Fitting an antibody Fv to a bacterial replication initiation protein

A lysine at the end of a strand, just before a short glycine-arginine loop, was the most distinctive residue of this site on a bacterial replication initiation protein. An antibody Fv surrounded it with side chains from both its heavy and light chains. All structures and binding effects described here were predictions, obtained by evaluating computer-built interfaces, and none was measured.

Target sequence: SSTYSIRMYELLQQFRSTGDRTIAIDDFRTMLAVEDKYQQFKDLNKMIIKPAIAELNEKSDLVVTVETIKKGRTVVALHFRFKEDKQIKMTI

Starting Fv: VH: QVQLVQSGAEVKKPGASVKVSCKAFGYTFTEYDIHWVRQAPGQGLEWVGWIYPKNGNINYAQKFQGRVTMTRDTSISTAYMELSRLRSDDTAVYYCARRNDDLRSLDIWGQGTMVTVSS VL: DIQMTQSPSSVSASVGDRVTIACRASESIRNYLNWYQQRPGKAPQLLIYAASNLQSGVPSRFSGSGSGTDFTLTINSLQPEDFATYYCQQDKGLSDTFGGGTKLEIK

Modelled complex:
């Protein structure tokens, strides 16, 4: 698994009891250590967010979706929804 | 040229409502937030809220929750702000302003609309 | 909401002076800080965006600096047309907030 998928998994596990979490985009960049990469959201989404979510949905015990929270066209936060897939055991 | 043109001055009694319009010219209205900012006489700028005309999403300052409604009509490139249950301390100039996503700033301002609330 | 504290509330200065105006945010806003100039009886106008970038048409005697929580606006060699009120404003959050303003008056 990619480093970003592992970091995202660890981030979401902190909030497993609630099953959702809204994270400011700048805080998200800090948590994934990508403050200096992909300054445009579309590139961050394409290169980091989408691949990491796809890997988590394929290879982990989480089912994850994400929604952007915008001011105009500016993404200011991400709202993650996630839950444990009871029919899948992790092979990690 | 890019500009925002607001409706004219209003005089209202306490308890009434006011609806201010803001018509956009020279740019694609649906692609930029419209912010509303007010200024009481001799006072500073106070943010009221914004609307994103493409989908109608809004965000209001907590102080105005329950009294302000922001709408738009995309067919005439016009945003509206309605403030209800007016009181004397709502007397202010009300500005609309466009937020430019690339600058993250309010780069175009309307001329302002004076709303006076008096008995 | 992110609180914006602006100081001083007013400053008296002469043409040719250097003036510095401060703005502090209650949490880090990185460089998402804007400065506006409002001349008496006029709508505000964008002066500086992203903490330090001059808007088109703004004279080079204006400059902005800072990041995180502490920001300054500097006017080098004050001109008669610079006597106005200056506001900072943050754009990090869903809610915008303005500083209380700094009125720059001729001495």
């Amino acid at each position: 698994s990619s480093t970003y998928s592992i970091r995202m998994y660890e981030l979401l596990q902190q909030f497993r009891s609630t099953g959702d979490r809204t994270i400011a985009i700048d805080d998200f960049r800090t948590m994934l250590a990508v403050e200096d990469k992909y300054q445009q959201f579309k590139d961050l989404n394409k290169m980091i967010i989408k691949p990491a979510i796809a890997e988590l949905n394929e290879k982990s015990d989480l089912v994850v979706t994400v929604e952007t929270i915008k001011k105009g066209r500016t993404v200011v936060a991400l709202h993650f929804r996630f839950k444990e897939d009871k029919q899948i055991k992790m092979t990690i | 040229q890019v500009q925002l043109v607001q409706s004219g001055a209003e005089v209202k009694k306490p308890g009434a409502s006011v609806k201010v319009s803001c018509k956009a010219f020279g740019y694609t209205f649906t692609e930029y937030d419209i912010h509303w900012v007010r200024q009481a006489p001799g006072q500073g700028l106070e943010w009221v809220g914004w609307i994103y005309p493409k989908n109608g999403n809004i965000n209001y300052a907590q102080k105005f929750q329950g009294r302000v409604t922001m709408t738009r009509d995309t067919s005439i490139s016009t945003a509206y702000m309605e403030l209800s249950r007016l009181r004397s301390d709502d007397t202010a100039v009300y500005y609309c302003a466009r937020r430019n996503d690339d600058l993250r700033s309010l780069d175009i301002w309307g001329q302002g609309t004076m709303v006076t609330v008096s008995s | 909401d992110i609180q914006m504290t602006q100081s001083p509330s007013s400053v008296s200065a002469s043409v040719g002076d250097r003036v510095t105006i401060a703005c502090r945010a209650s949490e880090s806003i990185r460089n998402y800080l804007n400065w506006y100039q409002q001349r008496p009886g006029k709508a505000p106008q964008l002066l500086i965006y992203a903490a330090s970038n001059l808007q088109s048409g703004v004279p080079s005697r204006f400059s902005g600096s800072g990041s995180g929580t502490d920001f300054t606006l500097t006017i080098n060699s004050l001109q008669p047309e610079d006597f106005a009120t200056y506001y900072c404003q943050q754009d990090k959050g869903l809610s915008d907030t303005f500083g209380g303003g700094t009125k720059l008056e001729i001495k």

Residues were numbered sequentially along each chain, not by an antibody scheme. In the starting model, target Lys71 formed salt bridges with light Asp91 and Asp96, hydrogen-bonded to the backbone of light Gly93, and lay against heavy Asp33, Trp50 and Arg99. The heavy chain also covered target Gly72, Arg73 and Thr74, while light CDR-L1 met a helix at target Asp26. This design was the first lead.

Round 1 introduced heavy Y52W in CDR-H2, and predicted binding became much stronger. The tyrosine had rested on target Gly72, whereas the tryptophan covered both Gly72 and Arg73. Heavy Glu31 also gained a salt bridge to that arginine. The broader ring probably suited this loop because glycine leaves the backbone exposed and arginine packs well against aromatic faces. The variant became the current lead.

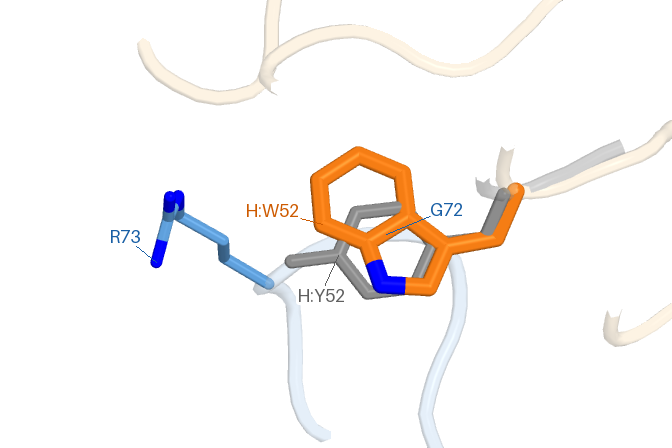
Heavy Y52W beside target Gly72 and Arg73, with the old side chain in gray, the new one in orange and target residues in blue. Dashes in these pictures mark polar contacts in a single prediction; the text goes by what most predictions agree on, which may be fewer bonds.

In round 2, heavy R99L in CDR-H3 made predicted binding much weaker. Despite their like charges, the arginine had packed against target Lys71, and it had hydrogen-bonded to that residue's backbone and to target Thr74. The leucine variant could not be placed reliably on the target. A leucine side chain cannot form hydrogen bonds, which may have contributed, and the mutation was dropped.

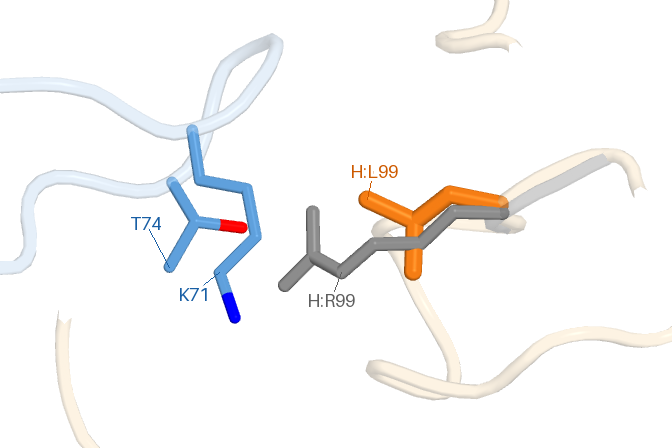
Heavy R99L laid onto the earlier design's pose, with target Lys71 and Thr74.

Light L94I in CDR-L3 followed in round 3, with much weaker predicted binding. Leucine had lain across target Ile69 and Val76, both on strands. Isoleucine kept Ile69 but touched target Ala77 in place of Val76. Heavy Arg99 also lost its hydrogen bond to target Thr74, and light Glu27 came near the like-charged target Asp27. Branching closer to the backbone apparently fitted this hydrophobic patch less well, so leucine stayed.

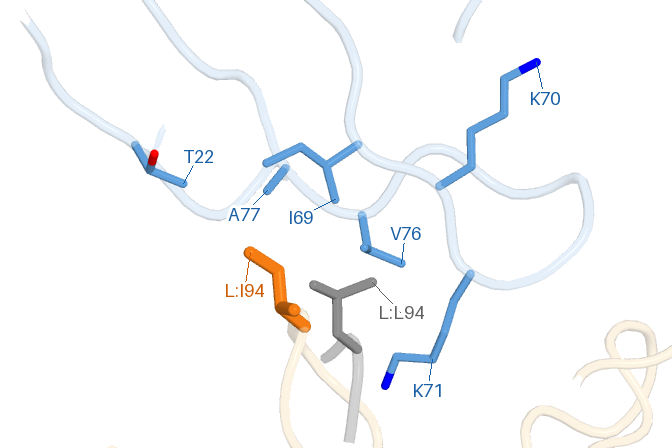
Light L94I with target residues including Ile69, Val76 and Ala77.

Round 4 tested heavy R99Q, and predicted binding was far weaker than for the current lead. No dependable bound arrangement emerged to show what became of the arginine's contacts with target Lys71 and Thr74. Glutamine can form hydrogen bonds but is shorter and uncharged, suggesting that polarity alone was not enough. Arginine was retained.

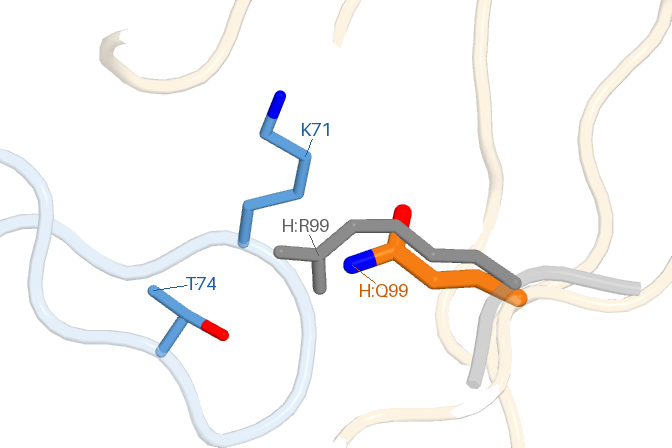
Heavy R99Q superimposed on the earlier design's pose, near target Lys71 and Thr74.

With light R30Y in CDR-L1, round 5 gave stronger predicted binding. The arginine had formed a salt bridge with target Asp26 but also sat near the positive target Arg29. Tyrosine still packed on Asp26 and hydrogen-bonded to the backbone of target Asp26 and Asp27, as well as to the Asp27 and Thr30 side chains. A neutral, polar ring plausibly suited this helix of mixed charge. There were costs elsewhere: heavy Arg99 lost its hydrogen bonds to the target, heavy Asp101 lost its bond to the target Arg73 backbone, and light Glu27 approached target Asp27. The mutation joined heavy Y52W in the current lead.

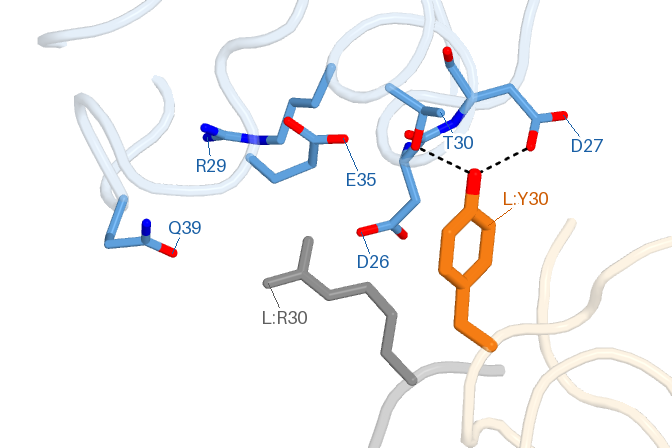
Light R30Y with target residues including Asp26, Asp27, Arg29 and Thr30.

Round 6 placed light G93E in CDR-L3, which weakened predicted binding sharply. The glycine backbone had hydrogen-bonded to target Lys71, and the glutamate variant had no trustworthy placement. Although an acid near a lysine can look attractive, this position may have needed glycine's small size or backbone freedom. The lead kept its glycine.

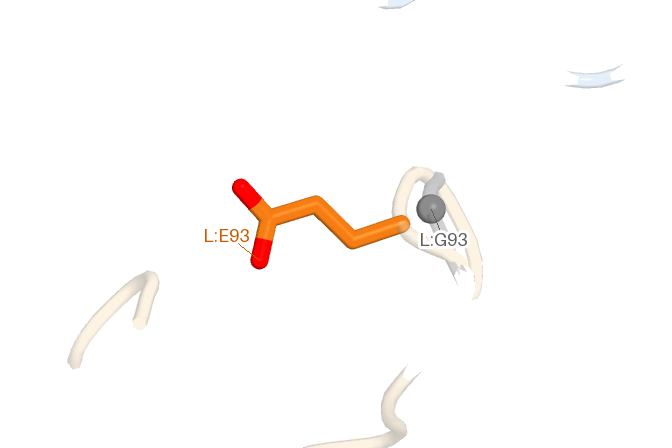
Light G93E laid onto the earlier design's pose, with no target residue close enough to draw.

Heavy R104Y in CDR-H3, the mutation of round 7, left predicted binding much weaker. The arginine had only grazed target Val76, yet with tyrosine the complex could not be modelled with confidence. So slight a contact did not explain the loss, and the mutation was set aside.

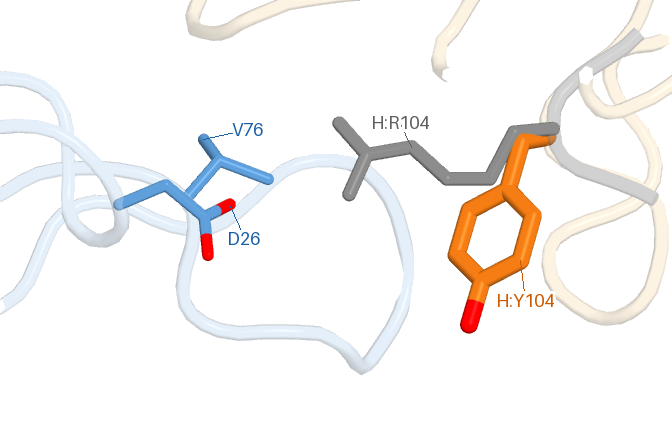
Heavy R104Y with target Asp26 and Val76.

Round 8 applied heavy R99Q to the lead that now carried light Tyr30, and predicted binding was again much weaker. Here the arginine had packed on target Lys71 without its earlier hydrogen bonds, and glutamine scarcely reached that lysine. Heavy Asp101 regained its bond to the target Arg73 backbone but lost the one to target Thr74. The arginine, which stayed, therefore seemed to offer more than hydrogen bonds, perhaps through its length and packing.

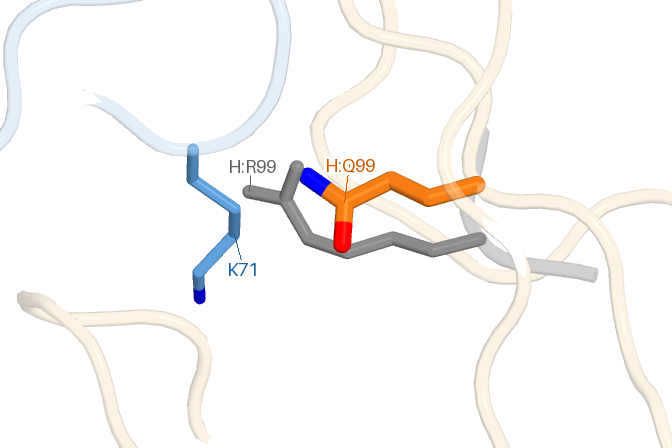
Heavy R99Q next to target Lys71.

In round 9, heavy K54E in CDR-H2 left predicted binding about the same. The lysine had been close to the like-charged target Arg73, while glutamate made no lasting target contact. Heavy Glu31 lost its salt bridge to that arginine, which may have cancelled any relief from repulsion. The current lead did not change.

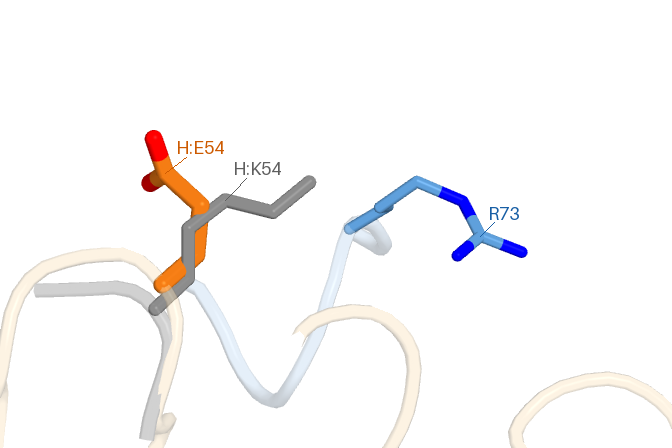
Heavy K54E with target Arg73.

Light D96E in CDR-L3 came in round 10 and made little difference to predicted binding. Both acids formed a salt bridge with target Lys71, so charge appeared to matter more here than exact length. The lead kept aspartate.

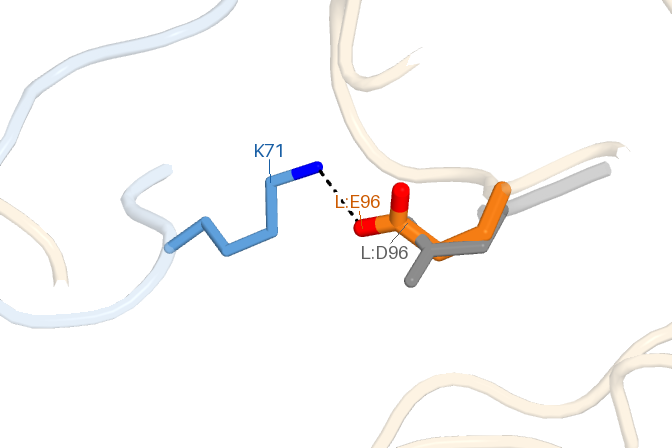
Light D96E beside target Lys71.

Round 11 brought heavy N57D in CDR-H2, and predicted binding grew stronger. Neither residue touched the target consistently. However, heavy Arg99 recovered its hydrogen bonds to the target Lys71 backbone and Thr74, and heavy Asp101 recovered its bond to the target Arg73 backbone. Added negative charge may have favored this basic stretch from a distance, though no direct contact established the cause. The mutation was carried forward.

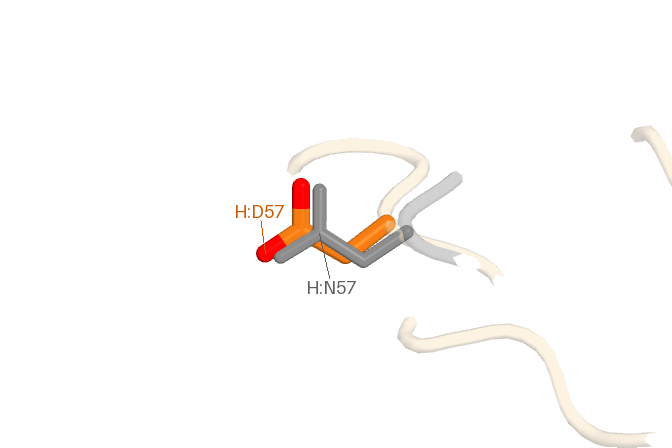
Heavy N57D, with no target residue near enough to be shown.

Heavy W52L, in round 12, produced far weaker predicted binding. Where tryptophan had covered target Gly72 and Arg73, leucine merely brushed Gly72. Heavy Arg99 lost its hydrogen bonds to the target and heavy Asp101 stopped packing on target Arg73, although light Lys92 gained contact with target Ala24. Together with the earlier tyrosine, this suggested that the loop favored a broad, flat ring. Tryptophan remained.

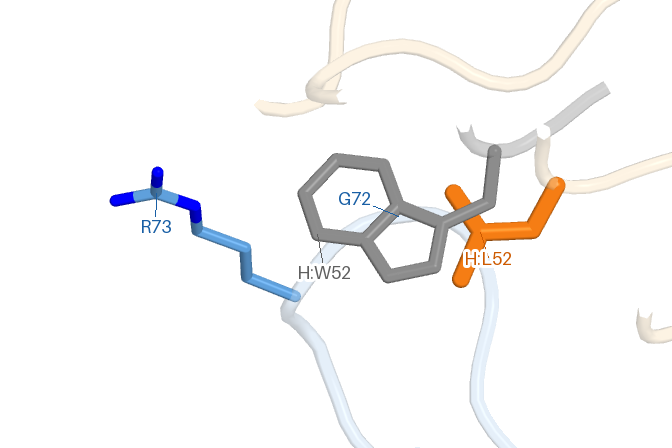
Heavy W52L with target Gly72 and Arg73.

Round 13 tried heavy W50D in CDR-H2, and predicted binding was weaker. Tryptophan had lain against target Lys71, but aspartate hardly touched it and formed no salt bridge. Heavy Asp101 also lost its packing on target Arg73. A lysine has a long hydrocarbon stem as well as a charged tip, and an aromatic wall probably served it better here than another acid. The mutation was not kept.

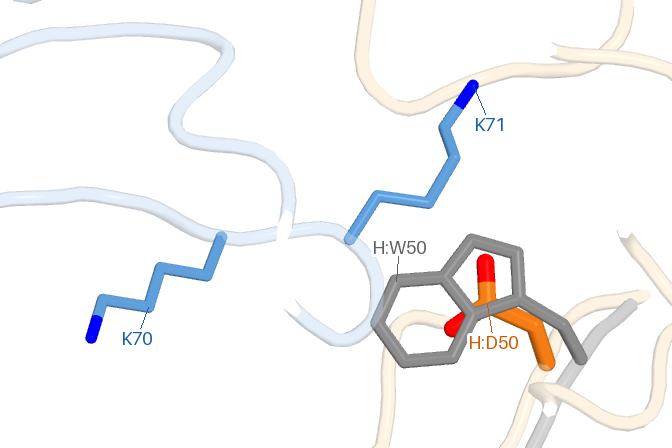
Heavy W50D with target Lys70 and Lys71.

In round 14, heavy R104L greatly weakened predicted binding. In the current lead the arginine made only glancing contact with target Thr74 and Val76, and the leucine variant gave no reliable bound model. The contacts again left the loss unexplained, and the lead stood.

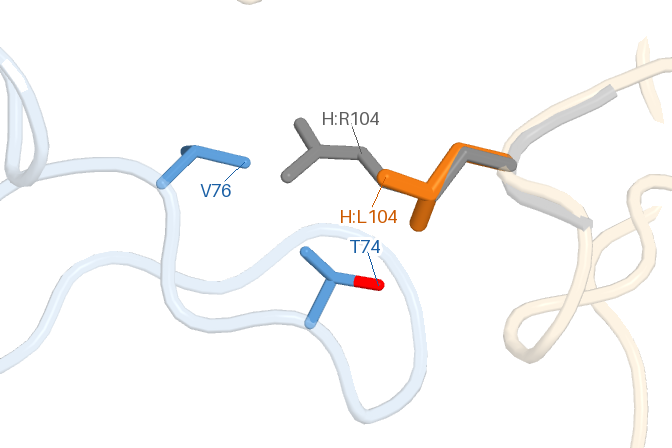
Heavy R104L laid onto the earlier design's pose, with target Thr74 and Val76.

Round 15 tested heavy R104D, for which predicted binding was also much weaker. The arginine had only skimmed target Thr74 and Val76, and the position of the aspartate variant on the target was uncertain. Since aromatic, aliphatic and acidic replacements all fared poorly, the arginine may have supported the shape of CDR-H3 or the pairing of the chains. It was left in place.

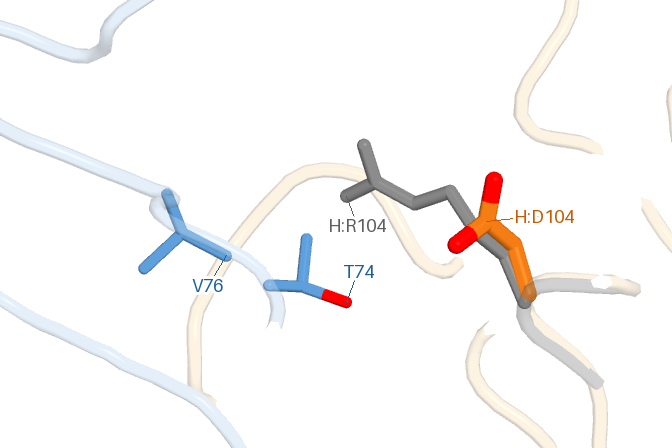
Heavy R104D superimposed on the earlier design's pose, with target Thr74 and Val76.

The best design overall was the lead from round 11, combining heavy Y52W, light R30Y and heavy N57D. Its predicted binding was much stronger than that of the starting Fv, and its interface was modelled with confidence.

Final Fv: VH: QVQLVQSGAEVKKPGASVKVSCKAFGYTFTEYDIHWVRQAPGQGLEWVGWIWPKNGDINYAQKFQGRVTMTRDTSISTAYMELSRLRSDDTAVYYCARRNDDLRSLDIWGQGTMVTVSS VL: DIQMTQSPSSVSASVGDRVTIACRASESIYNYLNWYQQRPGKAPQLLIYAASNLQSGVPSRFSGSGSGTDFTLTINSLQPEDFATYYCQQDKGLSDTFGGGTKLEIK

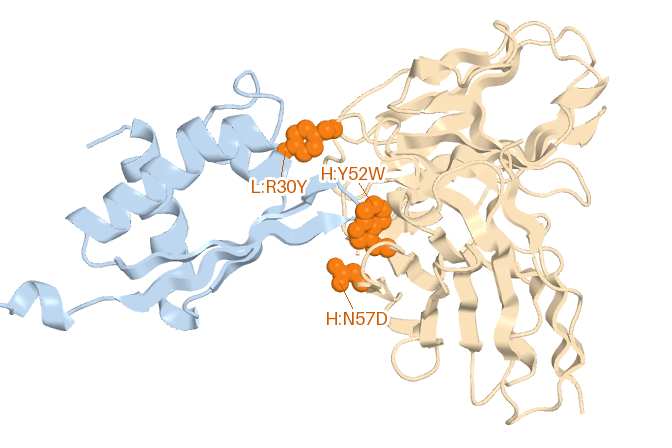
The whole final complex, with the target in pale blue, the binder in pale orange and the side chains that differ from the start as orange spheres.

The predictions favored a binder that enclosed target Lys71 with both charge and packing: acids at light 91 and 96, with either aspartate or glutamate at 96, alongside heavy Asp33, Trp50 and the long Arg99, with glycine at light 93. For the target's Gly72 and Arg73 loop, they favored tryptophan at heavy 52, with heavy Glu31 and Asp101 pairing with the arginine and an aspartate at heavy 57 outside direct contact. Leucine at light 94 suited target Ile69 and Val76, and tyrosine at light 30 suited the target helix at Asp26, Asp27 and Thr30.

The predictions argued against shortening heavy Arg99, giving up the rings at heavy 50 or 52, putting glutamate at light 93, or moving the branch at light 94. They also favored keeping heavy Arg104, a reminder that a residue with little target contact was not necessarily free to change.